# Mutating an antibody Fv against a DUF5659 domain-containing protein

This site on a DUF5659 domain-containing protein posed a mixed chemical problem. A helix presented a lysine beside aliphatic side chains, while neighbouring strands offered valines, an arginine and exposed backbone. A binder had to cover the nonpolar surface while finding partners for the charged and polar groups within it.

Target sequence: MNNKESKVIVTDKTQLIYLTSKGIKPNDVNRVGNQVQVTYNYDEYFKKANLDFMTDSQFKDYRMAEKTVEQLLRTTI

Starting Fv: VH: QVQLVQSGAEVKKPGASVKVSCKASGYTSNFYFMHWVRQAPGQGLEWIGEFLILTPLANYNEKFKSKATMTVDTSTNTAYMELSSLRSEDTAVYYCASENLDDSSGALDYWGQGTLVTVSS VL: DIQMTQSPSSLSASVGDRVTITCSASSSISYVYWYQQKPGKAPKLLIYDTSKLASGVPSRFSGSGSGTDYTFTISSLQPEDIATYYCQQLYGNYLTFGQGTKVEIK

All structures and effects on binding came from computational prediction, not measurement. Numbering is sequential along each chain, rather than by an antibody scheme, and binder residues carry VH or VL. Each design was made from the best so far, called the parent sequence.

## VH Ser29 to Asp

The takeaway for VH Ser29 to Asp was that predicted binding improved. In CDR-H1, serine had only grazed Lys13 and Ile17 on the target helix. Aspartate formed a salt bridge with Lys13 and packed against Ile17, so charge pairing probably explained the gain. This design became the parent sequence.

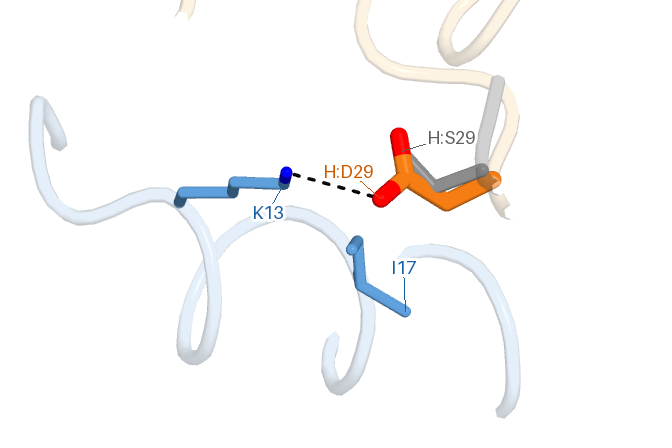
VH Ser29 to Asp beside target Lys13 and Ile17, with the old side chain gray, the new one orange and target residues blue. Here and below, any dashes link polar atoms that lie close in one sampled model; the text goes by what most predictions agree on, which may be fewer bonds.

## VH Asp29 to Leu, Asp102 to Tyr, Ser105 to Gly; VL Tyr33 to His

Together these mutations appeared strongly detrimental to predicted binding. Both salt bridges to target Lys13 vanished, as did the hydrogen bond from VH Ser105 to the target Asn34 backbone. VL His33 made no steady contact. In a shifted pose, VH Tyr102 packed on target Lys13 and Glu70 and hydrogen-bonded to Glu66, which apparently could not compensate.

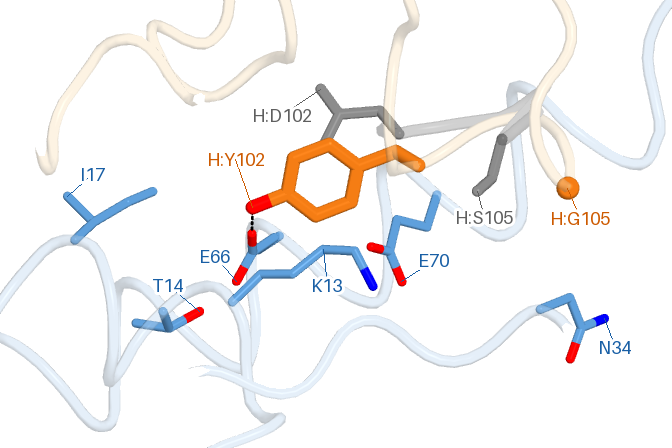
VH Asp102 to Tyr and Ser105 to Gly near target Lys13, Asn34, Glu66 and Glu70, with the old binder laid onto the new pose.

## VH Leu54 to Tyr, Leu101 to Phe, Ser105 to Arg; VL Asn93 to Glu

Placed in the parent sequence, this set shifted predicted binding sharply downward. VH Phe101 reached more of the target and VH Arg105 kept the backbone bond to target Asn34. However, VH Tyr54 lost leucine's contact with target Leu16, and VL Glu93 lost the hydrogen bonds to target Asn30 and the Arg31 backbone. Either loss could have contributed.

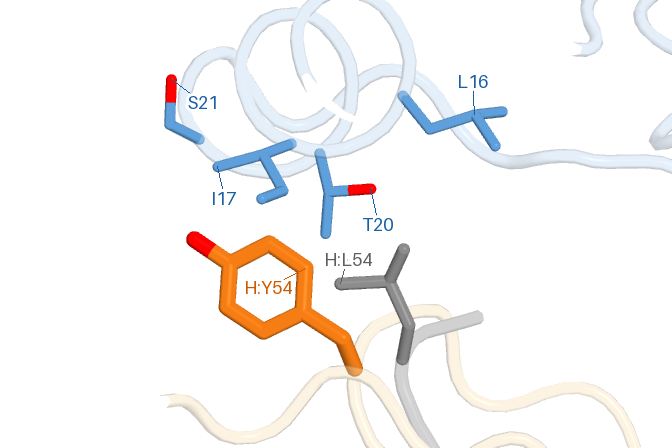
VH Leu54 to Tyr beside target Leu16, Ile17, Thr20 and Ser21.

## VH Thr55 to Val

For VH Thr55 to Val, predicted binding deteriorated. This CDR-H2 mutation replaced a hydroxyl with a methyl and kept the packing on target Pro26 and Val38. Elsewhere, VH Asp29 lost touch with target Ile17. The local contacts did not explain the decline.

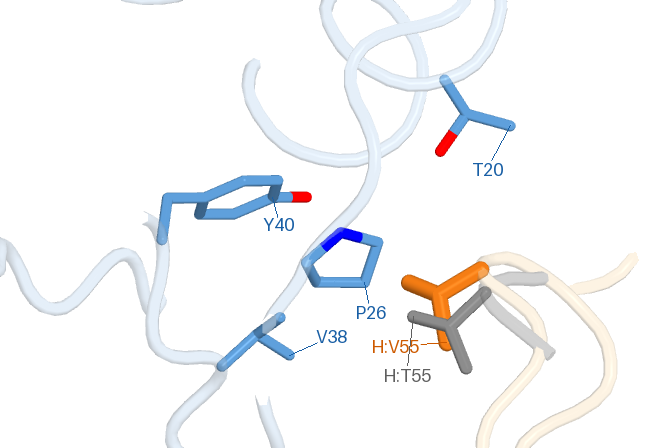
VH Thr55 to Val near target Pro26 and Val38.

## VH Phe33 to Leu

VH Phe33 to Leu appeared detrimental to predicted binding. The CDR-H1 ring had packed against Arg31 and Val36 on the target strands, whereas leucine scarcely reached either. A broad aromatic face probably covered the arginine and valine better than a smaller, branched side chain.

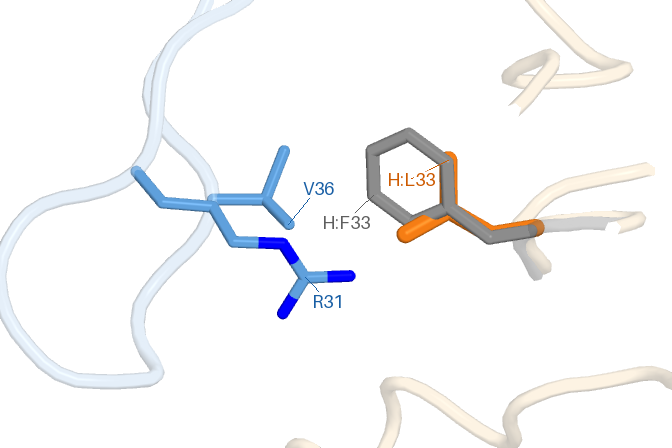
VH Phe33 to Leu near target Arg31 and Val36, with the old binder laid onto the new pose.

## VH Phe31 to Lys, Leu52 to Gly, Thr55 to Asn; VL Asn93 to Gly

These four mutations shifted predicted binding very unfavorably, and no reliable complex emerged. They removed the ring that had packed on target Lys13 and Leu16, put a positive charge in its place, and stripped away the amide that had bonded to target Asn30 and Arg31. Their separate effects were unresolved.

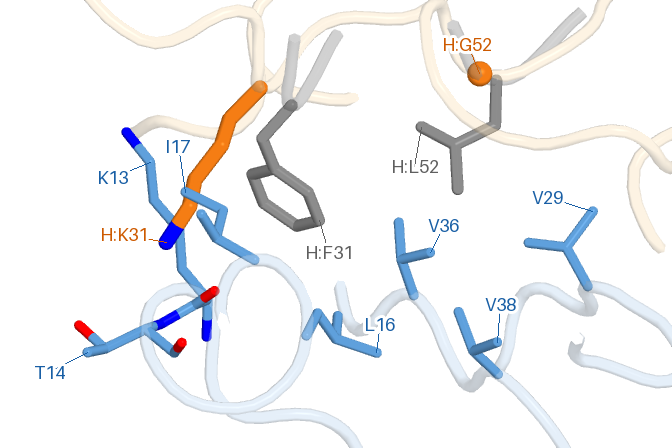
VH Phe31 to Lys and Leu52 to Gly, laid onto the earlier pose near target Lys13, Leu16, Val29 and Val36.

## VH Leu52 to Trp, Leu54 to Ser, Asp102 to Trp; VL Asn93 to Arg

Here predicted binding deteriorated greatly, leaving the binder's placement uncertain. Serine could hardly replace VH Leu54 against target Leu16, Ile17 and Thr20, and tryptophan lacked the charge that had paired VH Asp102 with target Lys13. VL Arg93 may also have been repelled by target Arg31.

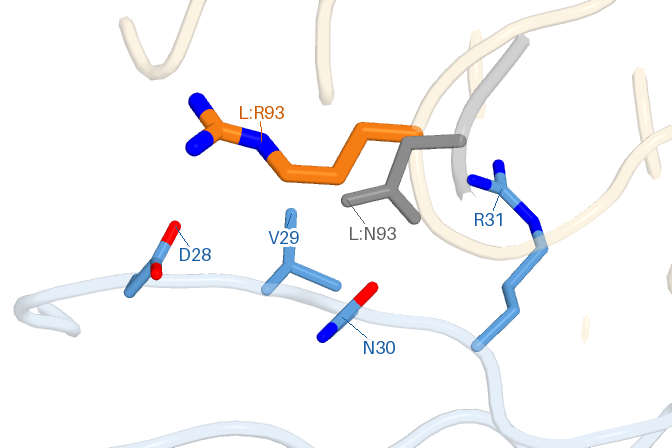
VL Asn93 to Arg near target Asn30 and Arg31.

## VH Glu50 to Asp

VH Glu50 to Asp appeared to weaken predicted binding. The salt bridge to target Arg31 survived, but other CDR-H2 contacts went, including the bond from VH Asn59 to the target Val29 backbone. With one methylene fewer, the acid may have reached the arginine only by displacing its neighbours.

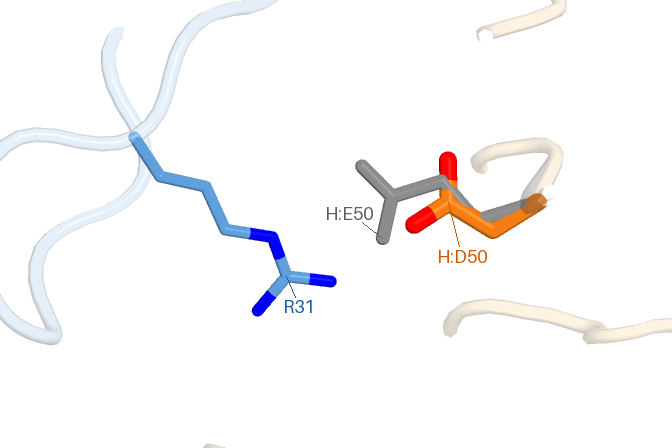
VH Glu50 to Asp beside target Arg31, with the old binder laid onto the new pose.

## VH Leu101 to Trp

In the parent sequence, VH Leu101 to Trp shifted predicted binding unfavorably. The CDR-H3 indole kept target Val36 and added Leu16, and CDR-L3 gained contacts with target Gly33. Meanwhile, VH Ser105 lost its bond to target Asn34, and VH Asp29 and Thr55 lost packing. The extra bulk seemed to rearrange the interface without improving the fit.

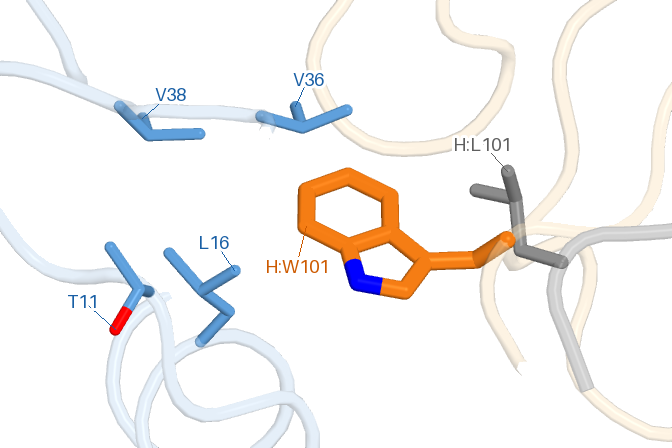
VH Leu101 to Trp near target Leu16 and Val36, with the old binder laid onto the new pose.

## VH Asn30 to Leu, Phe31 to Tyr, Gly106 to Lys; VL Tyr31 to Ser

With this combination, predicted binding improved. VH Lys106 in CDR-H3 hydrogen-bonded to target Asn34 and the Gly33 backbone, a loop glycine had not reached. VH Tyr31 kept the packing on target Lys13 and Leu16, and VH Leu30 made no steady contact. VL Ser31 and VH Ser105 no longer engaged target Asn34. The lysine's bonds were a plausible but unisolated source of the gain, and all four mutations entered the parent sequence.

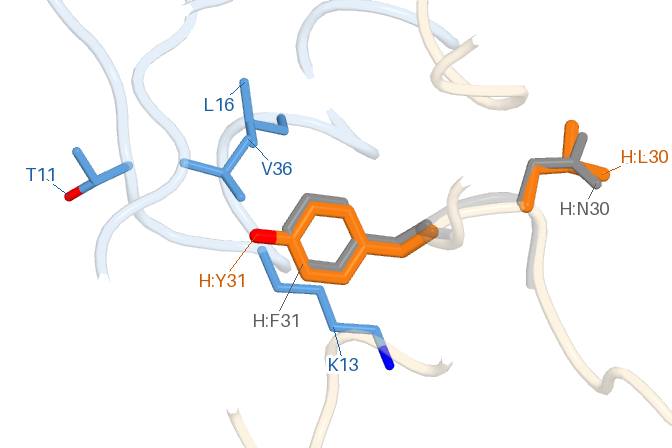
VH Phe31 to Tyr and Asn30 to Leu near target Lys13 and Leu16.

## VH Leu54 to Lys, Asn59 to Asp; VL Leu90 to Phe, Gly92 to Glu

This set appeared severely detrimental to predicted binding and gave no dependable pose. VH Lys54 put a charge where leucine had met the nonpolar face of the target helix. VH Asp59 lacked the amide that had bonded to the target Val29 backbone. Neither could be separated from the two CDR-L3 mutations near target Arg31.

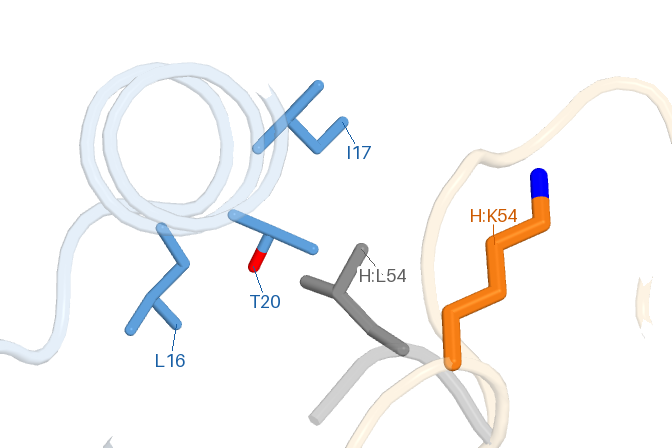
VH Leu54 to Lys, laid onto the earlier pose near target Leu16, Ile17 and Thr20.

## VH Leu52 to Glu, Leu57 to Ile, Ser104 to Asp; VL Asn93 to Glu

These mutations moved predicted binding far below that of the parent sequence, with no trustworthy docking. VH Glu52 brought a carboxylate to a position near target Val29, Val36 and Val38, which offer no countercharge. VH Leu57 had lain along target Pro26 to Val29, and isoleucine branches differently. The VL Asn93 amide was also gone.

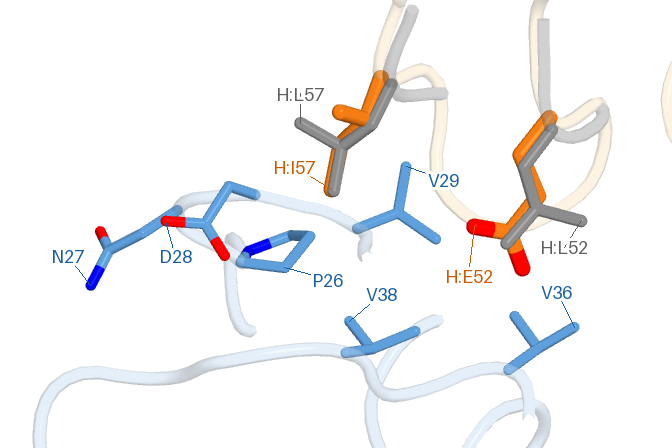
VH Leu57 to Ile and Leu52 to Glu, laid onto the earlier pose near target Pro26 to Val29, Val36 and Val38.

## VH Tyr31 to Leu, His35 to Arg; VL Gly92 to Phe, Asn93 to Asp

The takeaway was a steep fall in predicted binding, and the complex could not be placed with confidence. VH Arg35 and VL Phe92 added positive charge and bulk, respectively, close to target Arg31. VH Leu31 removed the ring beside target Lys13, while VL Asp93 could not donate hydrogen bonds as asparagine can. Any of these might have mattered.

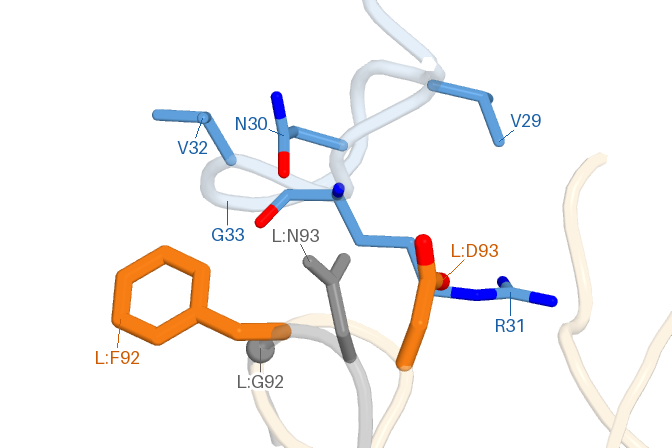
VL Asn93 to Asp and Gly92 to Phe, laid onto the earlier pose near target Asn30, Arg31 and Gly33.

## VH Pro56 to Glu, Ser104 to Ile, Ser105 to Pro; VL Lys52 to Asn

This group appeared beneficial to predicted binding. None of the four positions touched the target steadily, before or after. Elsewhere, VH Asp102 added packing on target Lys13 and VH Thr55 lost target Val38. Proline may have stiffened CDR-H3, but the contacts offered no clear explanation. The design became the parent sequence.

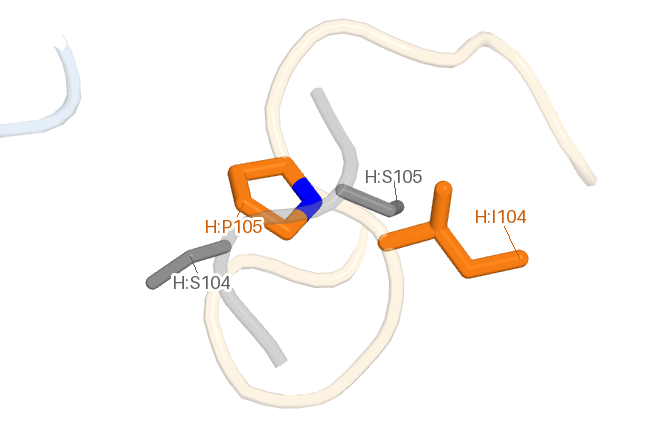
VH Ser104 to Ile and Ser105 to Pro, with the old binder laid onto the new pose and no target residue close enough to draw.

## VH Glu50 to Asp, Thr55 to Ile, Leu57 to Phe; VL Gly92 to Glu

Introduced together, these mutations shifted predicted binding unfavorably. VH Ile55 gained target Val38, but VH Phe57 lost target Pro26 and Asn27, and VL Glu92 only brushed target Arg31. As in the single mutant, VH Asp50 kept its salt bridge while VH Asn59 lost its backbone bond, again suggesting that the acid's length mattered.

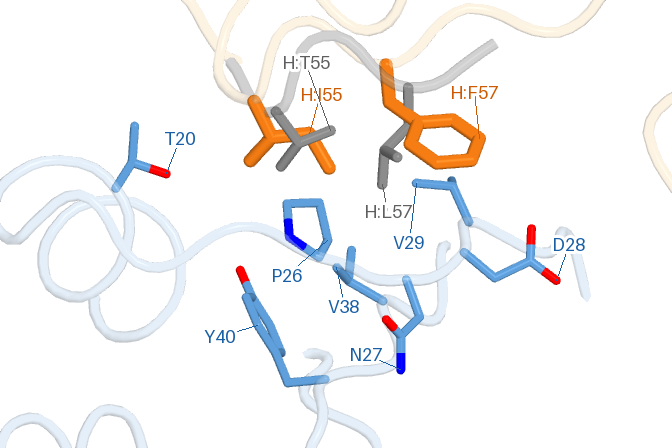
VH Leu57 to Phe and Thr55 to Ile near target Pro26 to Val29 and Val38.

## VL Leu90 to Lys

For VL Leu90 to Lys, predicted binding held about steady. This CDR-L3 lysine still packed on target Arg31, presumably through its methylenes, despite their like charges. VH Lys106 lost its hydrogen bonds to the target loop, so those were perhaps dispensable here. The parent sequence kept leucine.

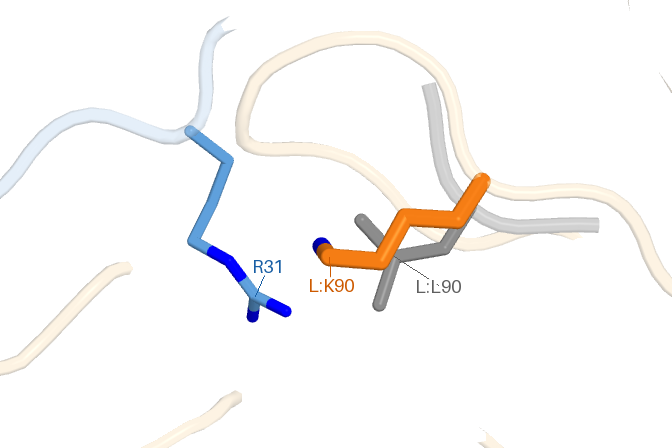
VL Leu90 to Lys beside target Arg31.

## VH Asp29 to Ser, Tyr31 to Phe, Lys106 to Gly; VL Gly92 to Lys

These mutations appeared detrimental to predicted binding. Three restored starting residues. VH Ser29 gave up the salt bridge to target Lys13, and VH Gly106 lost the bonds to target Gly33 and Asn34. VH Phe31 regained target Leu16, while VL Lys92 hardly met target Arg31. The decline agreed with the earlier gain from VH Asp29 alone.

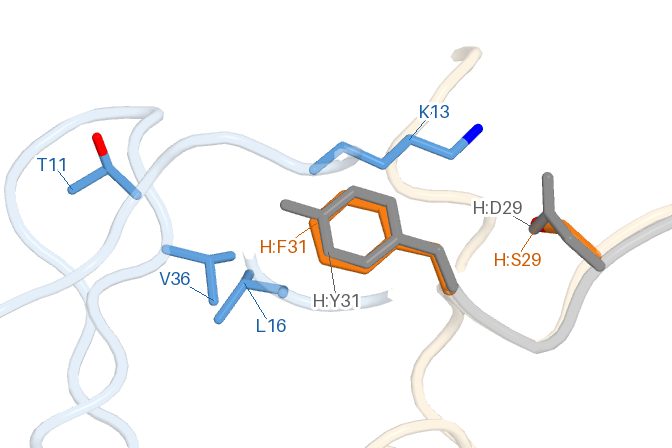
VH Tyr31 to Phe and Asp29 to Ser near target Lys13 and Leu16.

## The final design and what the target favored

The best design carried VH Asp29, Leu30, Tyr31, Glu56, Ile104, Pro105 and Lys106, with VL Ser31 and Asn52. Its interface was confidently modelled, and it was predicted to bind far better than the starting Fv.

Final Fv: VH: QVQLVQSGAEVKKPGASVKVSCKASGYTDLYYFMHWVRQAPGQGLEWIGEFLILTELANYNEKFKSKATMTVDTSTNTAYMELSSLRSEDTAVYYCASENLDDIPKALDYWGQGTLVTVSS VL: DIQMTQSPSSLSASVGDRVTITCSASSSISSVYWYQQKPGKAPKLLIYDTSNLASGVPSRFSGSGSGTDYTFTISSLQPEDIATYYCQQLYGNYLTFGQGTKVEIK

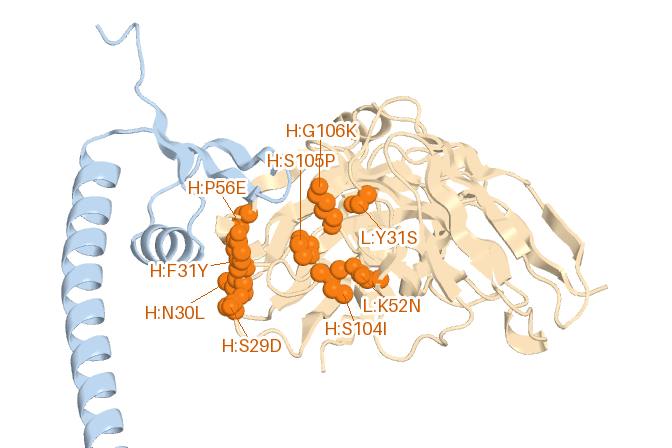
The final complex, with the target pale blue, the binder pale orange and side chains that differ from the start as orange spheres.

The predictions favored acids around both target cations: VH Asp29 and Asp102 at Lys13, and VH Glu50 and Glu99 at Arg31. Single mutations supported aspartate over serine at VH 29 and glutamate over aspartate at VH 50. Aromatic rings lay against the same cations, at VH 31 and VH 33, and phenylalanine beat leucine at the latter.

Nonpolar coverage came from VH Leu54 on the target helix, VH Thr55 and Leu57 along target Pro26 to Val29, and VH Leu101 on target Val36. VH Asn59 and VL Asn93 bonded to the strand, and VH Lys106 to the adjoining loop. Every design replacing VH Leu52, VH Leu54 or VL Asn93 fared far worse, though always with other mutations present.

Overall, the predictions favored keeping those leucines and amides, and avoiding the loss of acids at target Lys13, valine at VH 55 and tryptophan at VH 101.